# Designing a minibinder against D-alanyl-D-alanine dipeptidase

The target is a D-alanyl-D-alanine dipeptidase from Tissierellia, an enzyme that cleaves the D-Ala-D-Ala dipeptide used in building bacterial cell walls. The binding site spans a helix, the strand that follows it and nearby loops.

Target sequence: MKALDYGLVDLSELDPDFVIELRYASKNNFTGQRIYEFDKCYIYEKTAQLLIKAKEVFKKDGFGVKIWDTYRPHRAQAKLWQVYPDDNFVARAPDLDNYKPRVSHMNGMSVDLTLLDKSGQELFMPTGFDEFTENAHPLKSRAPKEALDNAHYLRRVMLEIGFTPSNTEWWHFNDGIHKPVAYSDLLLK

Starting binder: MKGISLEELKNLFRKHFEEEPSEETLRNAAEMIEYDVPIEELALYLRIAVESASVEELVKAFEAAE

The binder has 66 residues, so any residue numbered above 100 belongs to the target. Binder helix 3 lies across the target's helix and strand, from H152 to P165, while helix 2 reaches the loop residues L139, K140 and N167.

All structures and outcomes here come from computation, and no affinity has been measured. Each trial modifies the baseline, meaning the best design so far.

## Helices 2 and 3 and the loop between them

Trial 1 combines Y35F and R47Y. Binder Y35 rests against target L139 and K140, and R47 hydrogen-bonds to the backbone of L159 and E160. The variant looks like a far worse binder than the baseline in the prediction. No reliable pose emerges. Tyrosine probably cannot reproduce arginine's backbone bonds, though either replacement could be responsible.

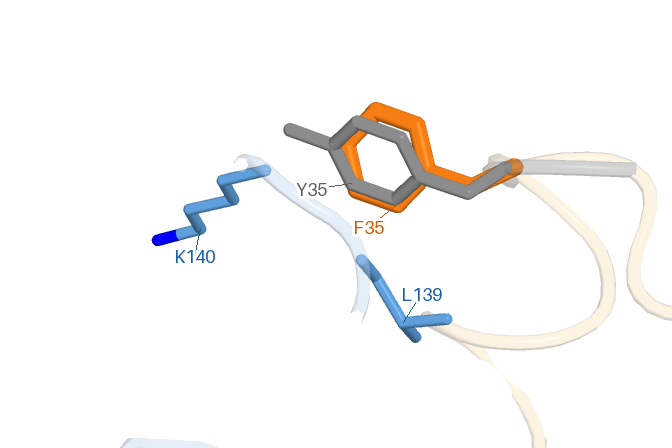
Y35F overlaid on the baseline pose near L139 and K140, with the old side chain gray, the new one orange and target residues blue. Dashes in these pictures mark polar contacts in a single prediction; some don't hold up in repeat predictions, and the text doesn't count them.

Trial 2 makes A30L in helix 2 and A49H in helix 3, where neither alanine has a steady target contact. The variant's predicted affinity comes out ahead, and it becomes the baseline. L30 makes no lasting contact, H49 just grazes target T164, and binder V37 leaves L139. These small changes do not readily explain the gain.

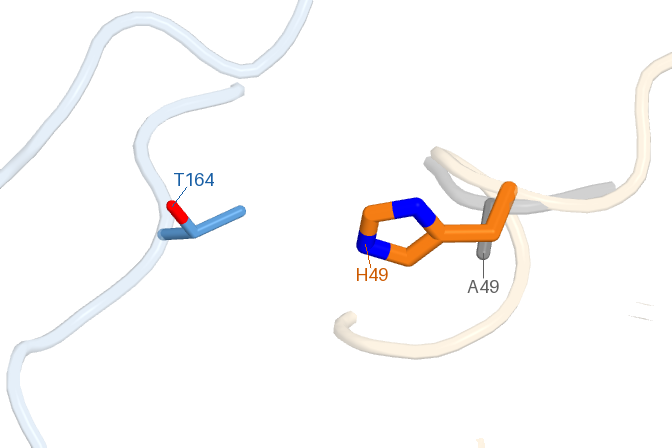
A49H beside target T164.

Trial 3 pairs D36G with I48L. Loop residue D36 has no regular target partner, while I48 sits against G162, T164 and G176. With these replacements, predicted affinity rises, and both are carried forward. L48 keeps the same partners, and G36 has none. Binder Y35 trades K140 for H152, while E41 loses its hydrogen bond to H152. Leucine may suit the helix better, or glycine may ease the turn; the trial cannot separate them.

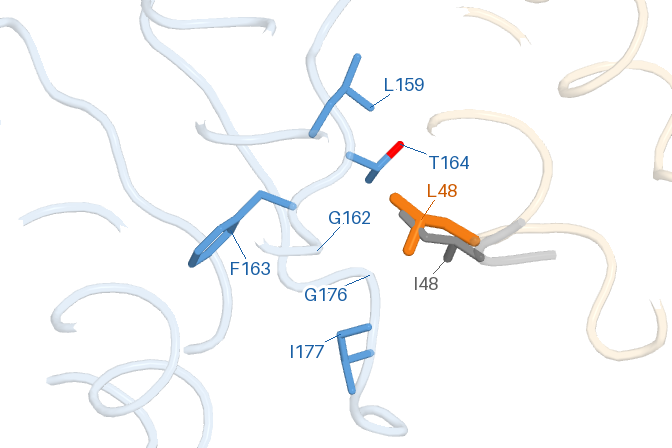
I48L among target L159, G162, F163, T164, G176 and I177.

Trial 4 tries E40D and Y45N in helix 3. E40 forms a salt bridge with target R156, and Y45 lies on L159 and P165. This variant is expected to bind much worse. D40 keeps the bridge, while N45 exchanges the ring's packing for a hydrogen bond to T164. Helix 2 loses several contacts, and binder E24 pairs with target R102. A small polar side chain probably covers the hydrophobic patch poorly.

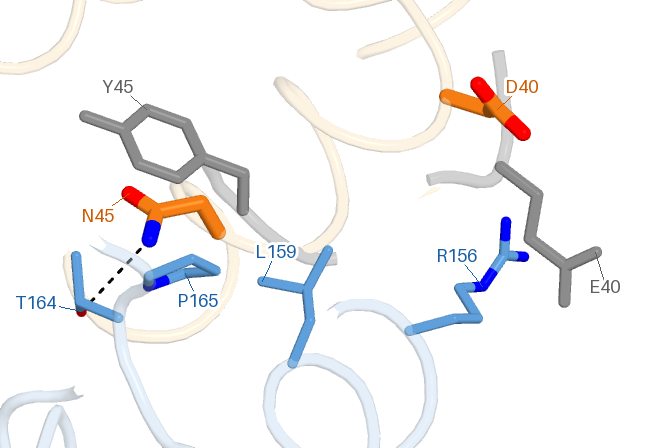
Y45N and E40D with target R156, L159, T164 and P165.

Trial 5 brings together Y35F and H49Y. Y35 now touches target L139 and H152 and hydrogen-bonds to the latter; H49 grazes T164. The modelled variant looks like a much weaker binder than the baseline. Y49 packs against T164, but F35 leaves H152 for K140, and binder E41 regains its bond to H152. Losing the tyrosine hydroxyl is a plausible cost, although Y49 may contribute.

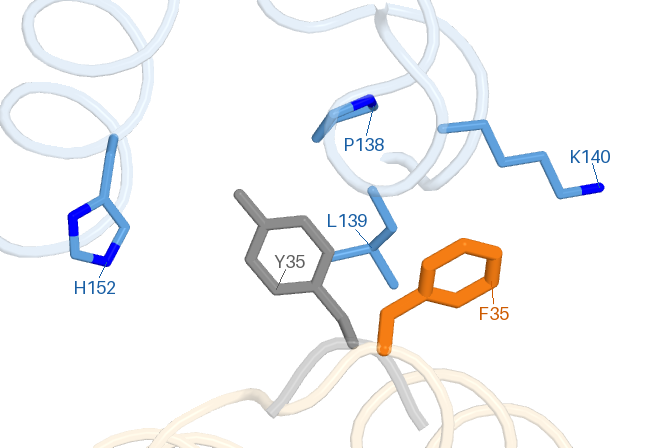
Y35F with target P138, L139, K140 and H152.

## Around the target helix

Trial 6 introduces E41M and L44W. Binder E41 forms a salt bridge with R155 and touches L159, while L44 leans on R156 and E160. Predicted affinity comes out far behind the baseline's, and the model cannot place the binder with confidence. Methionine removes the charge pairing, and tryptophan may crowd the target helix.

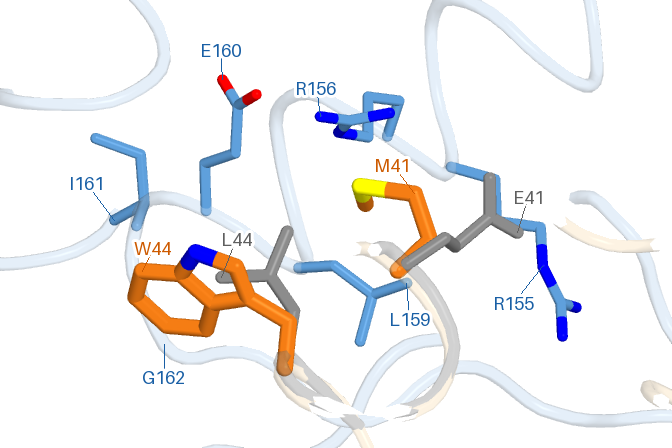
E41M and L44W overlaid on the baseline pose, with target R155, R156 and L159 through G162.

Trial 7 applies L44F and R47N, altering the leucine on target R156 and E160 and the arginine bonded to the L159 and E160 backbone. With this pair, computed affinity falls sharply, and no dependable pose is found. Asparagine is probably too short to reach that backbone, and phenylalanine may fit poorly.

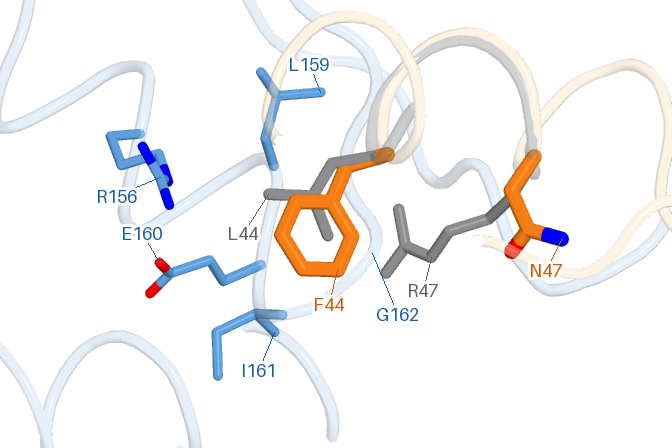
L44F and R47N overlaid on the baseline pose, with target R156 and L159 through G162.

## The loops facing helix 2

Trial 8 makes N28D and M32E. Binder N28 hydrogen-bonds to N167, and M32 brushes L139 and R155. The prediction is that this variant binds far worse. The binder shifts: D28 and E24 form salt bridges with target R102, and E32 bonds to N167. Meanwhile E31 loses L139, Y35 loses H152 and Y45 loses L159. The added negative charge may draw the binder toward R102 at the expense of its packing.

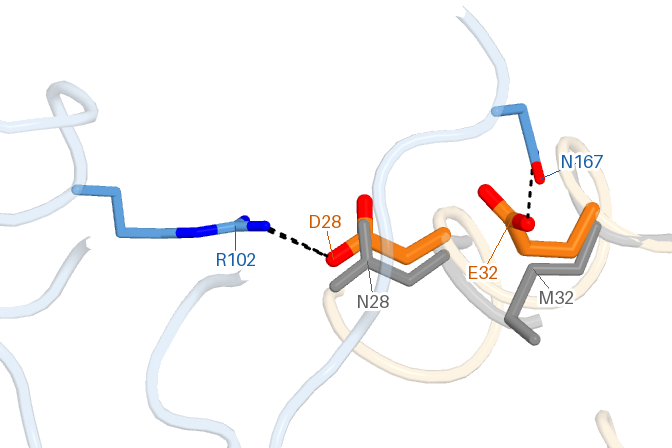
M32E and N28D with target R102 and N167, the old binder overlaid on the new pose.

## The target strand and its neighbors

Trial 9 tests Y45R and L48Q. Binder Y45 covers L159 and P165, and L48 covers G162, T164 and G176. Computationally, the variant looks like a far poorer binder than the baseline. Its position on the target is unresolved. Both replacements bring polar groups to surfaces that probably favor hydrophobic cover.

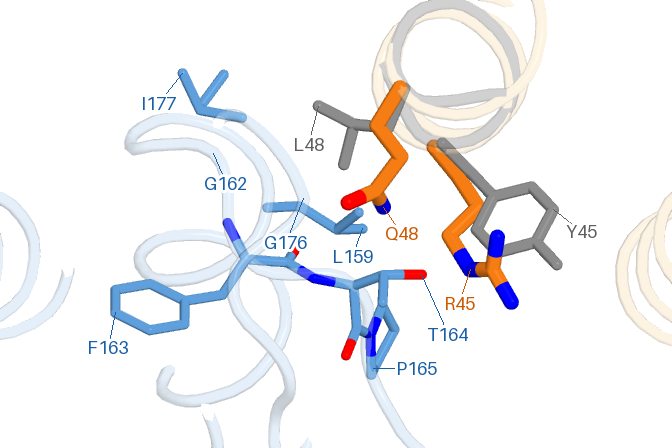
L48Q and Y45R overlaid on the baseline pose, with target L159, G162 through P165, G176 and I177.

Trial 10 replaces two leucines through L44M and L48A. The first contacts target R156 and E160, the second G162, T164 and G176. Expected affinity comes out well behind, with no trustworthy pose. Alanine likely leaves a gap over the glycines, and flexible methionine may pack less firmly than leucine.

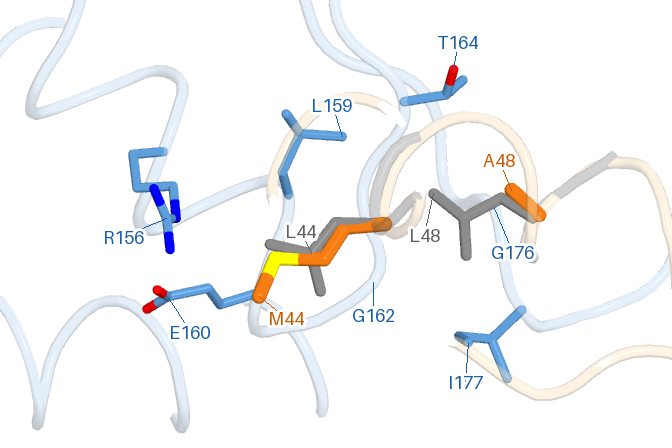
L48A and L44M overlaid on the baseline pose, with target R156, L159, E160, G162, T164, G176 and I177.

Trial 11 combines Y35F with L48I. Y35 touches target L139 and bonds to H152; L48 sits on G162, T164 and G176. With these replacements, predicted affinity drops steeply. F35 keeps its packing but cannot hydrogen-bond, I48 misses G162, and binder E40 loses its bridge to R156. Every variant carrying F35 has fared badly, suggesting that the hydroxyl matters, though it is never removed alone.

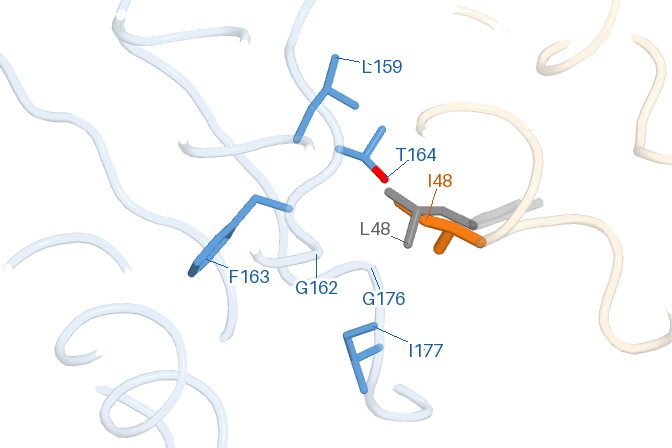
L48I among target L159, G162, F163, T164, G176 and I177.

## The charged contacts and the binder's loops

Trial 12 uses E31D and E41M. Binder E31 rests on L139, while E41 pairs with R155 and touches L159. The variant is predicted to bind much more weakly. The shorter D31 only skims L139, K140 and N167. M41 packs against R156 and L159 without a salt bridge, and binder E40 and L44 both lose R156. Packing at position 41 apparently does not substitute for charge, although D31 may share the blame.

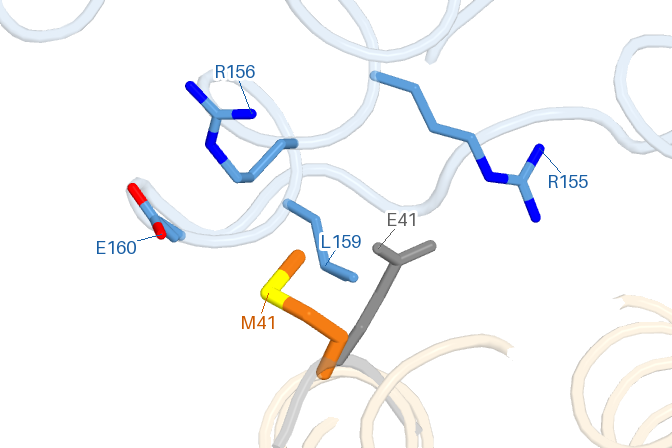
E41M with target R155, R156, L159 and E160.

Trial 13 joins E41Q and L48F, changing the partner of target R155 and the leucine over G162, T164 and G176. In the model, this looks like a far worse binder than the baseline, and its pose is uncertain. Glutamine keeps glutamate's shape without its charge, and phenylalanine may be too bulky against the strand.

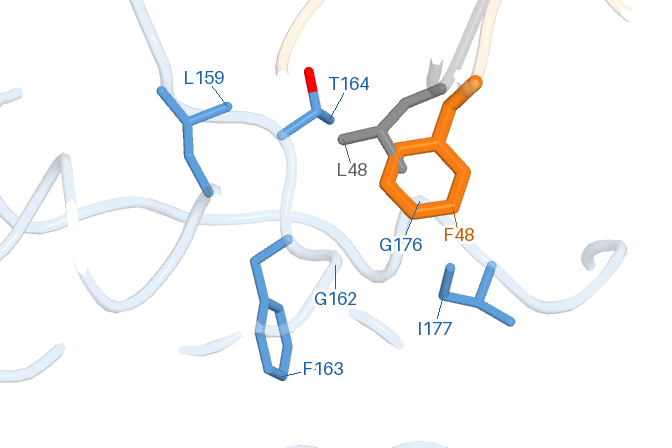
L48F overlaid on the baseline pose, with target L159, G162, F163, T164, G176 and I177.

Trial 14 makes L44F and R47V. L44 contacts target R156 and E160, and R47 bonds to the L159 and E160 backbone. Computed affinity comes out far behind, again without a reliable pose. Valine's side chain cannot donate hydrogen bonds, but F44, shared with trial 7, could also explain both results.

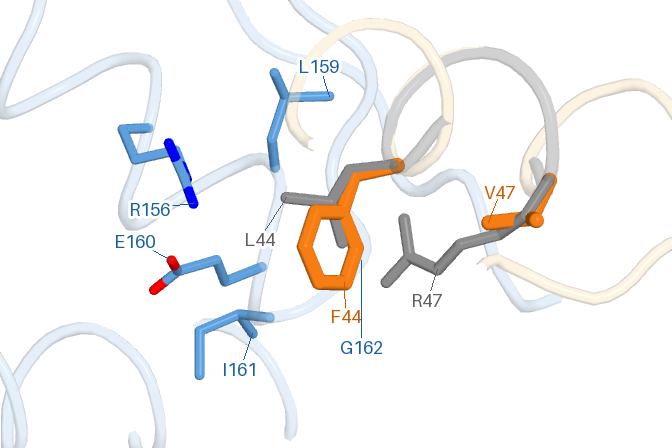
L44F and R47V overlaid on the baseline pose, with target R156 and L159 through G162.

Trial 15 introduces E19N and A53V, at binder loop positions with no steady target contact. With this pair, predicted affinity rises, and the variant becomes the baseline. Neither new residue engages the target, but H49 now packs against T164 and hydrogen-bonds to it. An indirect adjustment of the binder is possible, though the contacts do not show how.

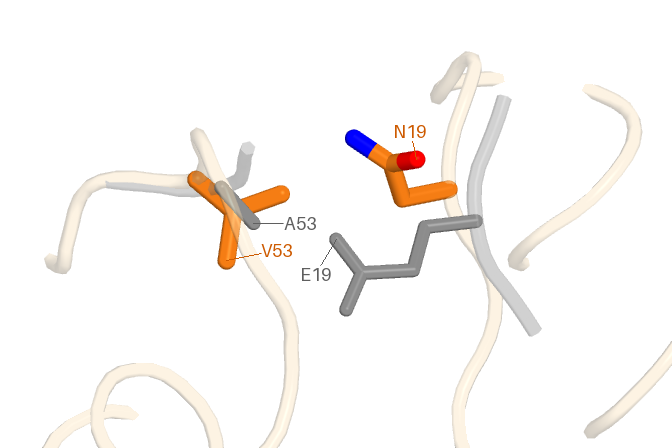
E19N and A53V, with no target residue close enough to be drawn.

## What the target wants

The best design carries E19N, A30L, D36G, I48L, A49H and A53V. It has a confidently modelled interface and is predicted to bind far better than the start.

Final binder: MKGISLEELKNLFRKHFENEPSEETLRNALEMIEYGVPIEELALYLRLHVESVSVEELVKAFEAAE

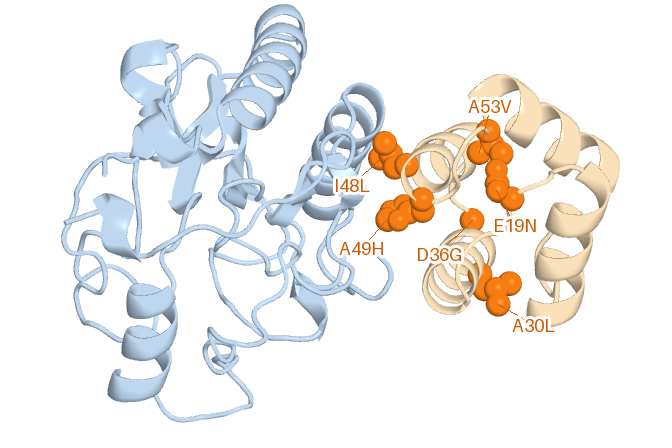
The final complex, with the target pale blue, the binder pale orange and side chains that differ from the start as orange spheres.

Because replacements come in pairs, preferences at single positions are inferences. On binder helix 3, the predictions favor negatively charged E41 opposite target R155 and the long hydrogen-bond donor R47 at the L159 and E160 backbone. They also favor leucine at 44 against R156 and E160, aromatic Y45 over L159 and P165, leucine at 48 over G162, T164 and G176, and H49 beside T164.

On helix 2, they favor neutral N28 at target N167, E31 long enough to rest on L139, and Y35 with its hydroxyl available to H152.

The predictions argue against neutralizing position 41, replacing R47, resizing the two leucines, putting strongly polar residues at 45 or 48, or adding acidic residues at 28 and 32 together. They favor keeping these contacts while exploring conservative replacements and positions at or beyond the edge of the interface.